YvaF is an uncharacterized helix-turn-helix transcriptional regulator from Bacillus subtilis. The site addressed here by a nanobody is a helical surface where charged side chains border a nonpolar patch.

Target sequence: MDKRILAETFRLIKQKGFSFTMNDLAAALGTSKRTLYAYYSSKDQLVEAVVEQFIAEMKQIERDIYENESLNVLEKVKQMLISLPQGMELLNMGLLNELKKYHYDAWLTLDAFIKEEWAIVLALLNECKQQKRIRNINPDLFVHMYIGSINQVYDPEYPLKHQFTTGEVLESIVDVLFNGITADEEADAT

Starting nanobody: QVQLVESGGGLVQPGGSLRLSCAASGFTISDSSMTWVRQAPGKGPEWIAVITRSGSTYRTDSTKGRFTISRDNAKNTLYLQMTSLKPEDTALYYCAKINGYYSFEEYRGPGTQVTVSS

Initially, the binder's framework Trp47 lies against target Leu122, Ala123 and Asn126. Its CDR2 loop meets target Glu62, Glu116 and Ile120, among others, while CDR3 covers target Lys115, Trp118, Ala119 and Leu122. All structures and effects on binding described here are computed, not measured.

The first variant carries S56R in CDR2, where Ser56 only grazes target Arg63. With this substitution, binding is predicted to go up. Arg56 forms salt bridges with target Glu62 and Glu117, although it also rests against the like-charged Lys59. Its longer reach may help, and the variant becomes the incumbent.

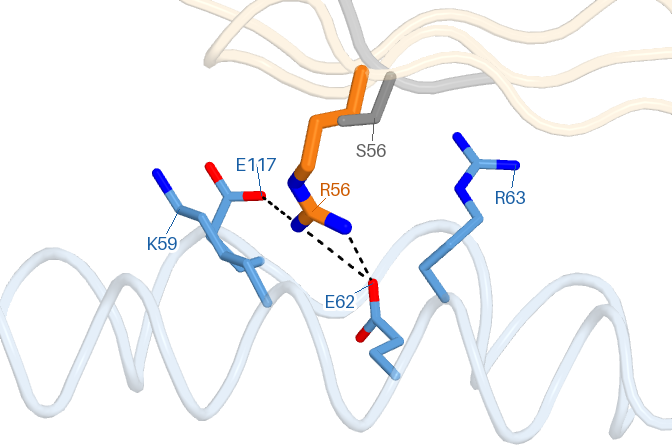
S56R is shown with the old side chain in gray, the new one in orange, and target Lys59, Glu62, Arg63 and Glu117 in blue. Here and below, any dashes link polar atoms that lie close in one sampled model; the text follows the consensus of the predictions, so the two can differ.

R53K and G100S alter Arg53 in CDR2, which lies against target Glu116, and Gly100 in CDR3, which skims target Lys115, Trp118 and Leu122. Predicted binding after the pair is far weaker. No reliable pose emerges, so contacts cannot explain the loss or assign it to either substitution.

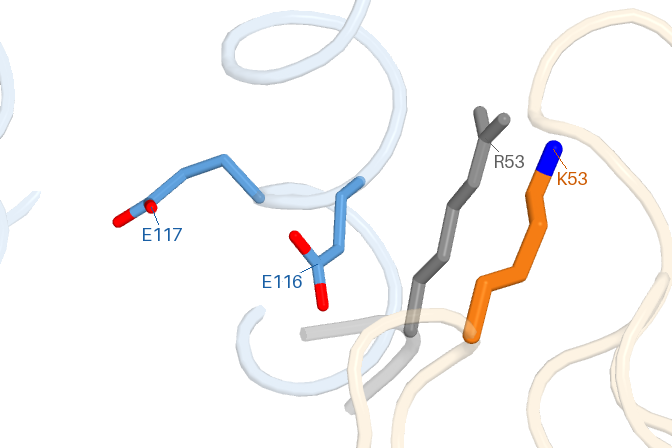
R53K is shown beside target Glu116 and Glu117.

G100W and Y101L replace the same glycine and its neighbor Tyr101, which sits against target Lys115, Trp118 and Ile147. If both are made, binding is likely to be much poorer. The binder again cannot be placed with confidence. Tryptophan may crowd the loop, or leucine may fail to replace the aromatic ring.

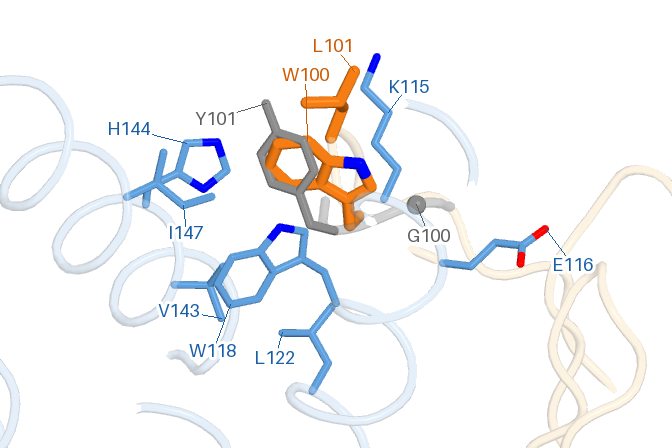
G100W and Y101L are shown among target residues including Lys115, Trp118, Leu122 and Ile147.

R53S and Y102S shorten Arg53, next to target Glu116, and Tyr102, in faint contact with target Asp140. The pair is predicted to be a wash. Ser53 hydrogen-bonds to that glutamate and Ser102 to that aspartate, and the pose shifts. The new bonds may merely offset lost packing, and the incumbent stays.

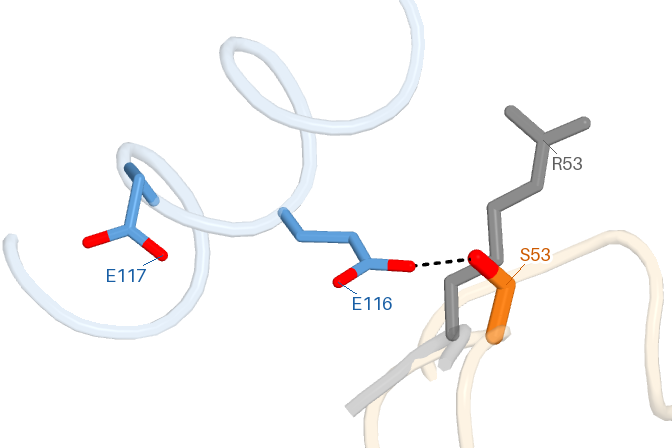
R53S is shown with target Glu116 and Glu117.

R56E reverses the charge of the binder residue that bridges target Glu62 and Glu117. Introduced into the incumbent, it produces essentially no change in modelled binding. Glu56 only brushes target Lys59 and Arg63, but the binder repositions and its Ser33 hydrogen-bonds to target Glu116. Arg56 is kept, though its salt bridges appear replaceable and may not explain the earlier gain.

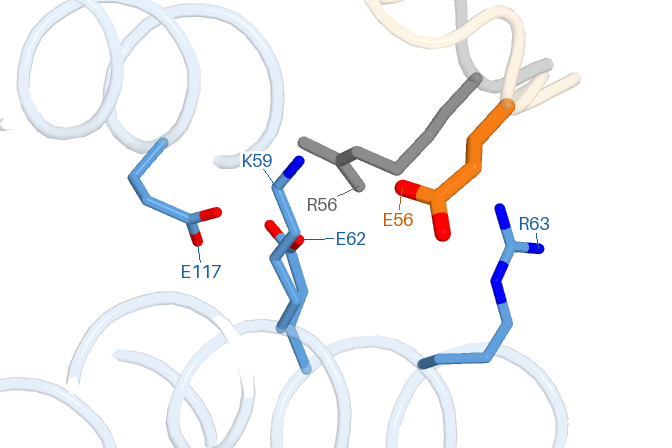
R56E is shown near target Lys59, Glu62, Arg63 and Glu117.

S33E and T57Y change Ser33 in CDR1, which lightly touches target Glu116 and Ala119, and Thr57 in CDR2, which has a backbone hydrogen bond with target Arg63. When they enter the incumbent, predicted binding is improved. In a shifted pose, Glu33 packs against target Glu116 and Ala119 despite the adjacent negative charges, while Tyr57 just reaches target Tyr66. Better packing may outweigh the repulsion, but neither substitution is tested alone. Both are carried forward.

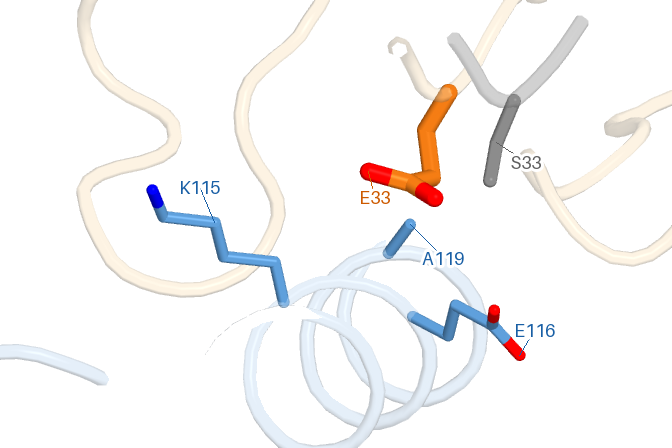
S33E is shown with target Lys115, Glu116 and Ala119.

R53I and Y101W replace Arg53, now against target Ala112, Lys115 and Glu116, and Tyr101, against target Ile114, Lys115 and Trp118. If they are applied, binding is expected to drop sharply. There is no dependable pose to inspect. Isoleucine may suit the charged surroundings poorly, or tryptophan may be too large for the tyrosine's place.

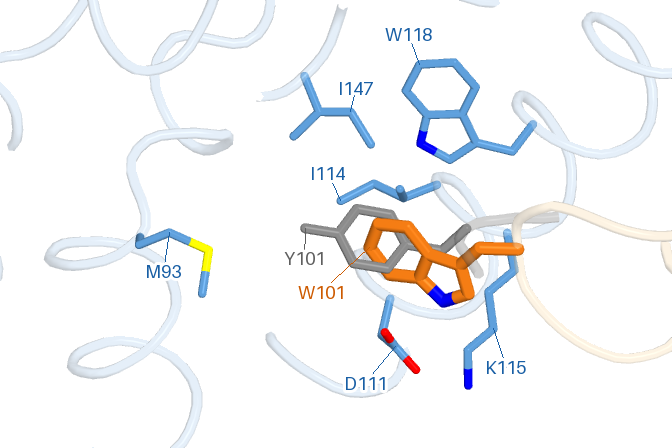
Y101W is shown among target residues including Asp111, Ile114, Lys115 and Trp118.

R53S alone removes the arginine's long chain from target Ala112, Lys115 and Glu116. Computed binding afterward is probably weaker. Ser53 hydrogen-bonds to target Glu116, but binder Arg56 loses its salt bridge with target Glu62. A short polar residue may not fully replace the arginine's packing in this pose, and Arg53 remains.

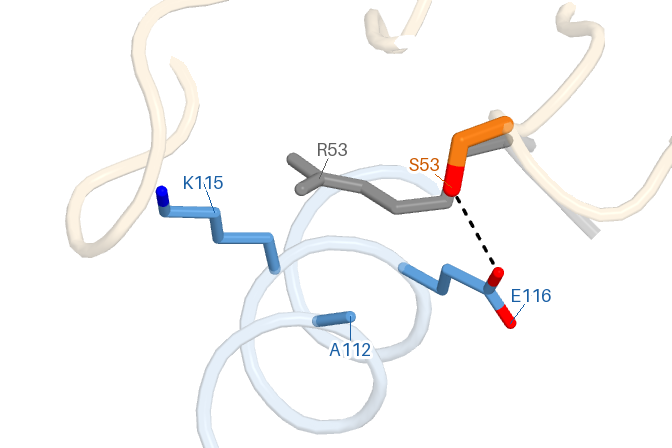
R53S is shown beside target Ala112, Lys115 and Glu116.

S103G and F104G strip the side chains from Ser103, which rests on target Leu122, and Phe104, which now scarcely reaches target Asp140. With both made in CDR3, binding is predicted to be better. Gly103 makes little contact, Gly104 gains a backbone hydrogen bond to target Asp140, and binder Tyr101 gains a hydrogen bond to target Asp111. A less bulky, more flexible loop may settle closer to the surface. This variant becomes the incumbent.

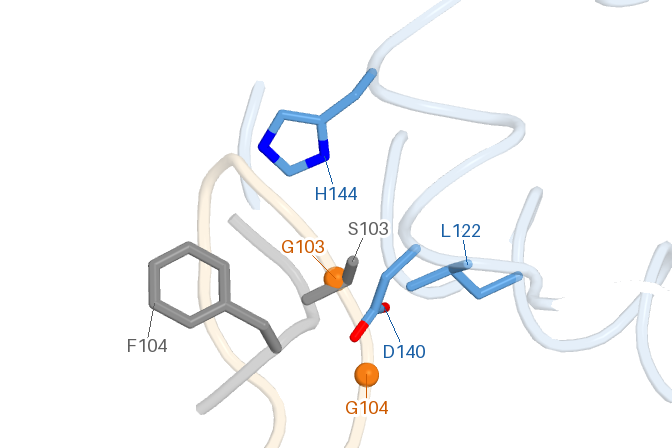
S103G and F104G are shown with target Leu122, Asp140 and His144.

E33S and G104F restore starting residues in place of Glu33, packed against target Glu116 and Ala119, and Gly104, bonded to target Asp140. The pair is predicted to be a large setback. Ser33 and Phe104 keep only marginal contact with those partners. Both the lost packing and the lost hydrogen bond could contribute.

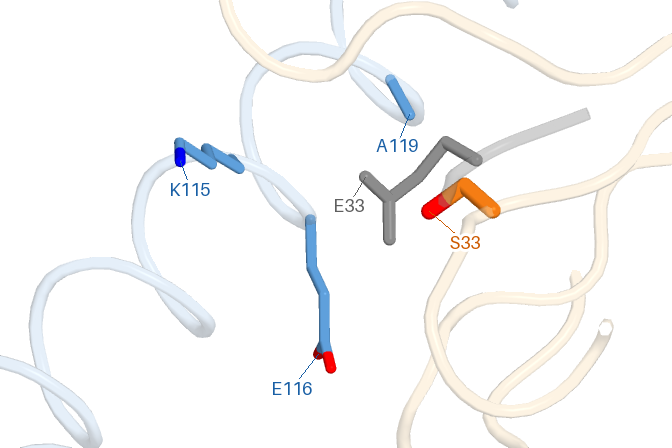
E33S is shown near target Lys115, Glu116 and Ala119.

Y57T and Y102S replace Tyr57, which has no consistent target contact, and Tyr102, which leans on target His144. Introduced into the incumbent, they produce a large loss in predicted binding. Thr57 recovers its backbone hydrogen bond with target Arg63, Ser102 only skims target Asp140 and His144, and binder Glu33 moves from target Glu116 to Glu117 and Trp118. Y102S was tolerated in an earlier pairing, so the ring may matter only once it meets the histidine, or the loss may stem from position 57.

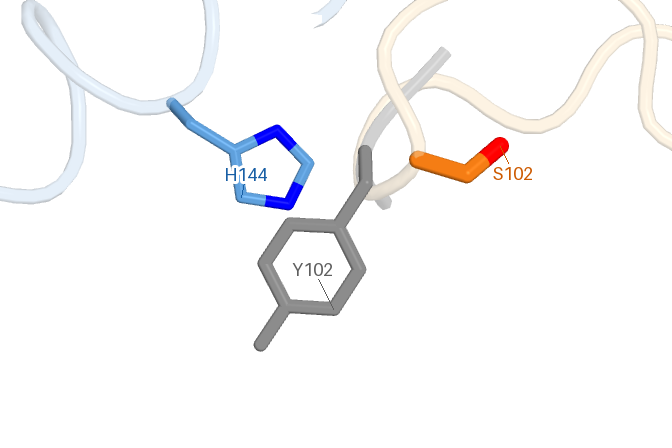
Y102S is shown beside target His144.

Y58F removes the hydroxyl from Tyr58 in CDR2, which lies on target Ala123, Leu124 and Glu127 and hydrogen-bonds to the last. When it is introduced, modelled binding is weakened. Phe58 contacts target Tyr66, Ile120, Ala123 and Leu124 but leaves the glutamate. The added nonpolar contact apparently does not repay the lost hydrogen bond.

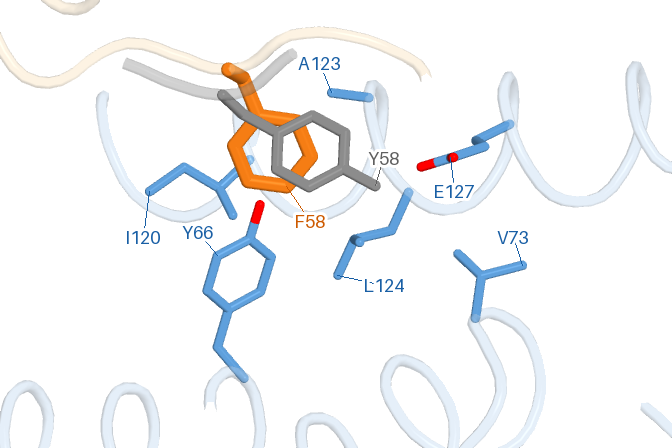
Y58F is shown among target residues including Tyr66, Ile120, Ala123, Leu124 and Glu127.

R53S and G100S put serines in place of Arg53, against target Lys115 and Glu116, and Gly100, at the edge of target Lys115 and Trp118. If both are applied, binding is expected to go down. Ser53 hydrogen-bonds to target Glu116 and Ser100 meets target Lys115, but binder Tyr101 loses its bond to target Asp111 and binder Tyr102 no longer packs against target His144. A disturbed CDR3 may add to the cost of removing the arginine.

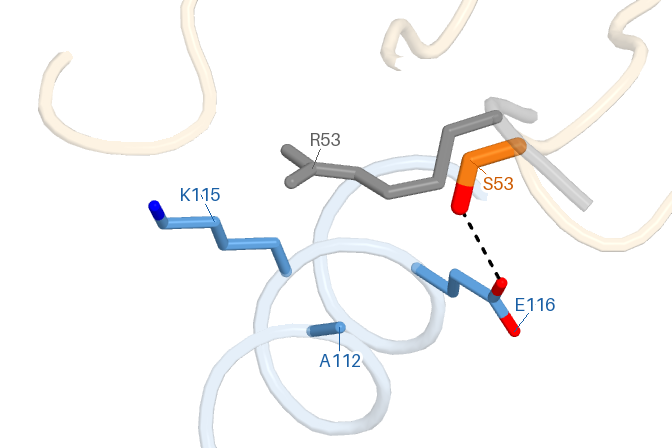
R53S is shown with target Ala112, Lys115 and Glu116.

G103S returns a side chain to Gly103, which is in slight contact with target Leu122 and Asp140. Predicted binding afterward is about the same. Ser103 hydrogen-bonds to target Asp140 without evident benefit, so the incumbent stands. This tolerance suggests that F104G supplied most of the gain from the paired glycines.

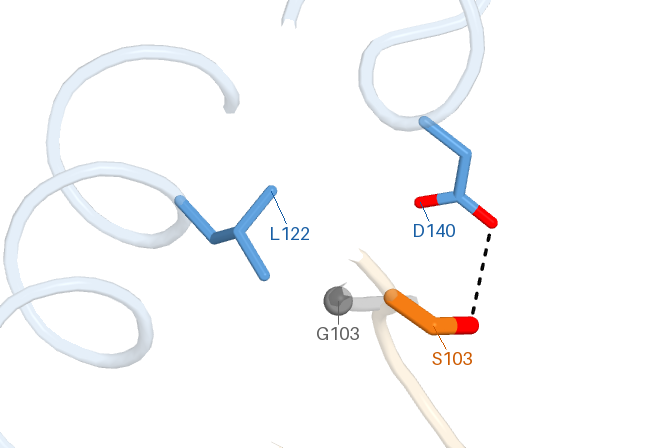
G103S is shown near target Leu122 and Asp140.

The best design carries S33E, S56R, T57Y, S103G and F104G. It is predicted to bind far better than the starting nanobody, with moderate confidence in the modelled interface.

Final sequence: QVQLVESGGGLVQPGGSLRLSCAASGFTISDSEMTWVRQAPGKGPEWIAVITRSGRYYRTDSTKGRFTISRDNAKNTLYLQMTSLKPEDTALYYCAKINGYYGGEEYRGPGTQVTVSS

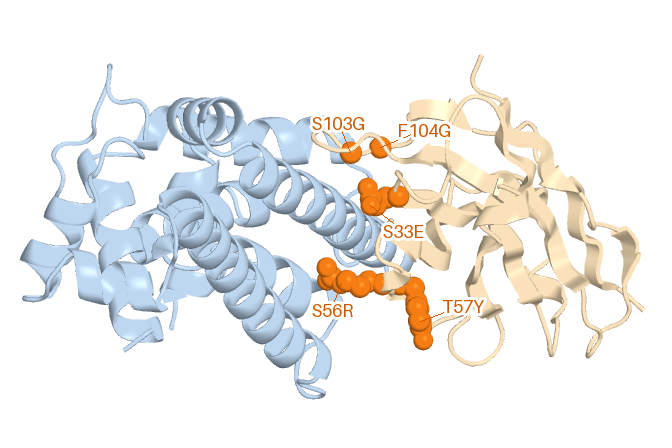
The final complex is shown with the target in pale blue, the binder in pale orange, and side chains that differ from the start as orange spheres.

The predictions favor a binder that covers the target's nonpolar patch and hydrogen-bonds to the acidic residues around it. Binder Trp47, Thr52 and Ile98, which were never varied, together cover target Ala119, Ile120, Leu122 and Ala123. The clearest single preference is for tyrosine at binder position 58, whose hydroxyl reaches target Glu127. Arginine is probably preferred at binder position 53, against target Lys115 and Glu116. Binder Arg56 pairs with target Glu62, Glu116 and Glu117, although glutamate there performed comparably in an earlier pose. Glu33 and Tyr57 are favored in the binder too, but only on evidence from paired substitutions.

In CDR3, the predictions favor glycine at 104, whose backbone meets target Asp140, and accept glycine or serine at 103. They also favor keeping Gly100, along with Tyr101 against target Asp111, Ile114 and Lys115, and Tyr102 against target His144, though none of these was changed alone. They argue against bulk at 104, replacements at 100 or 101, and removal of the hydroxyl at 58. Trading a large packing side chain for serine brings no predicted gain in any variant tried, even when the serine makes a new hydrogen bond.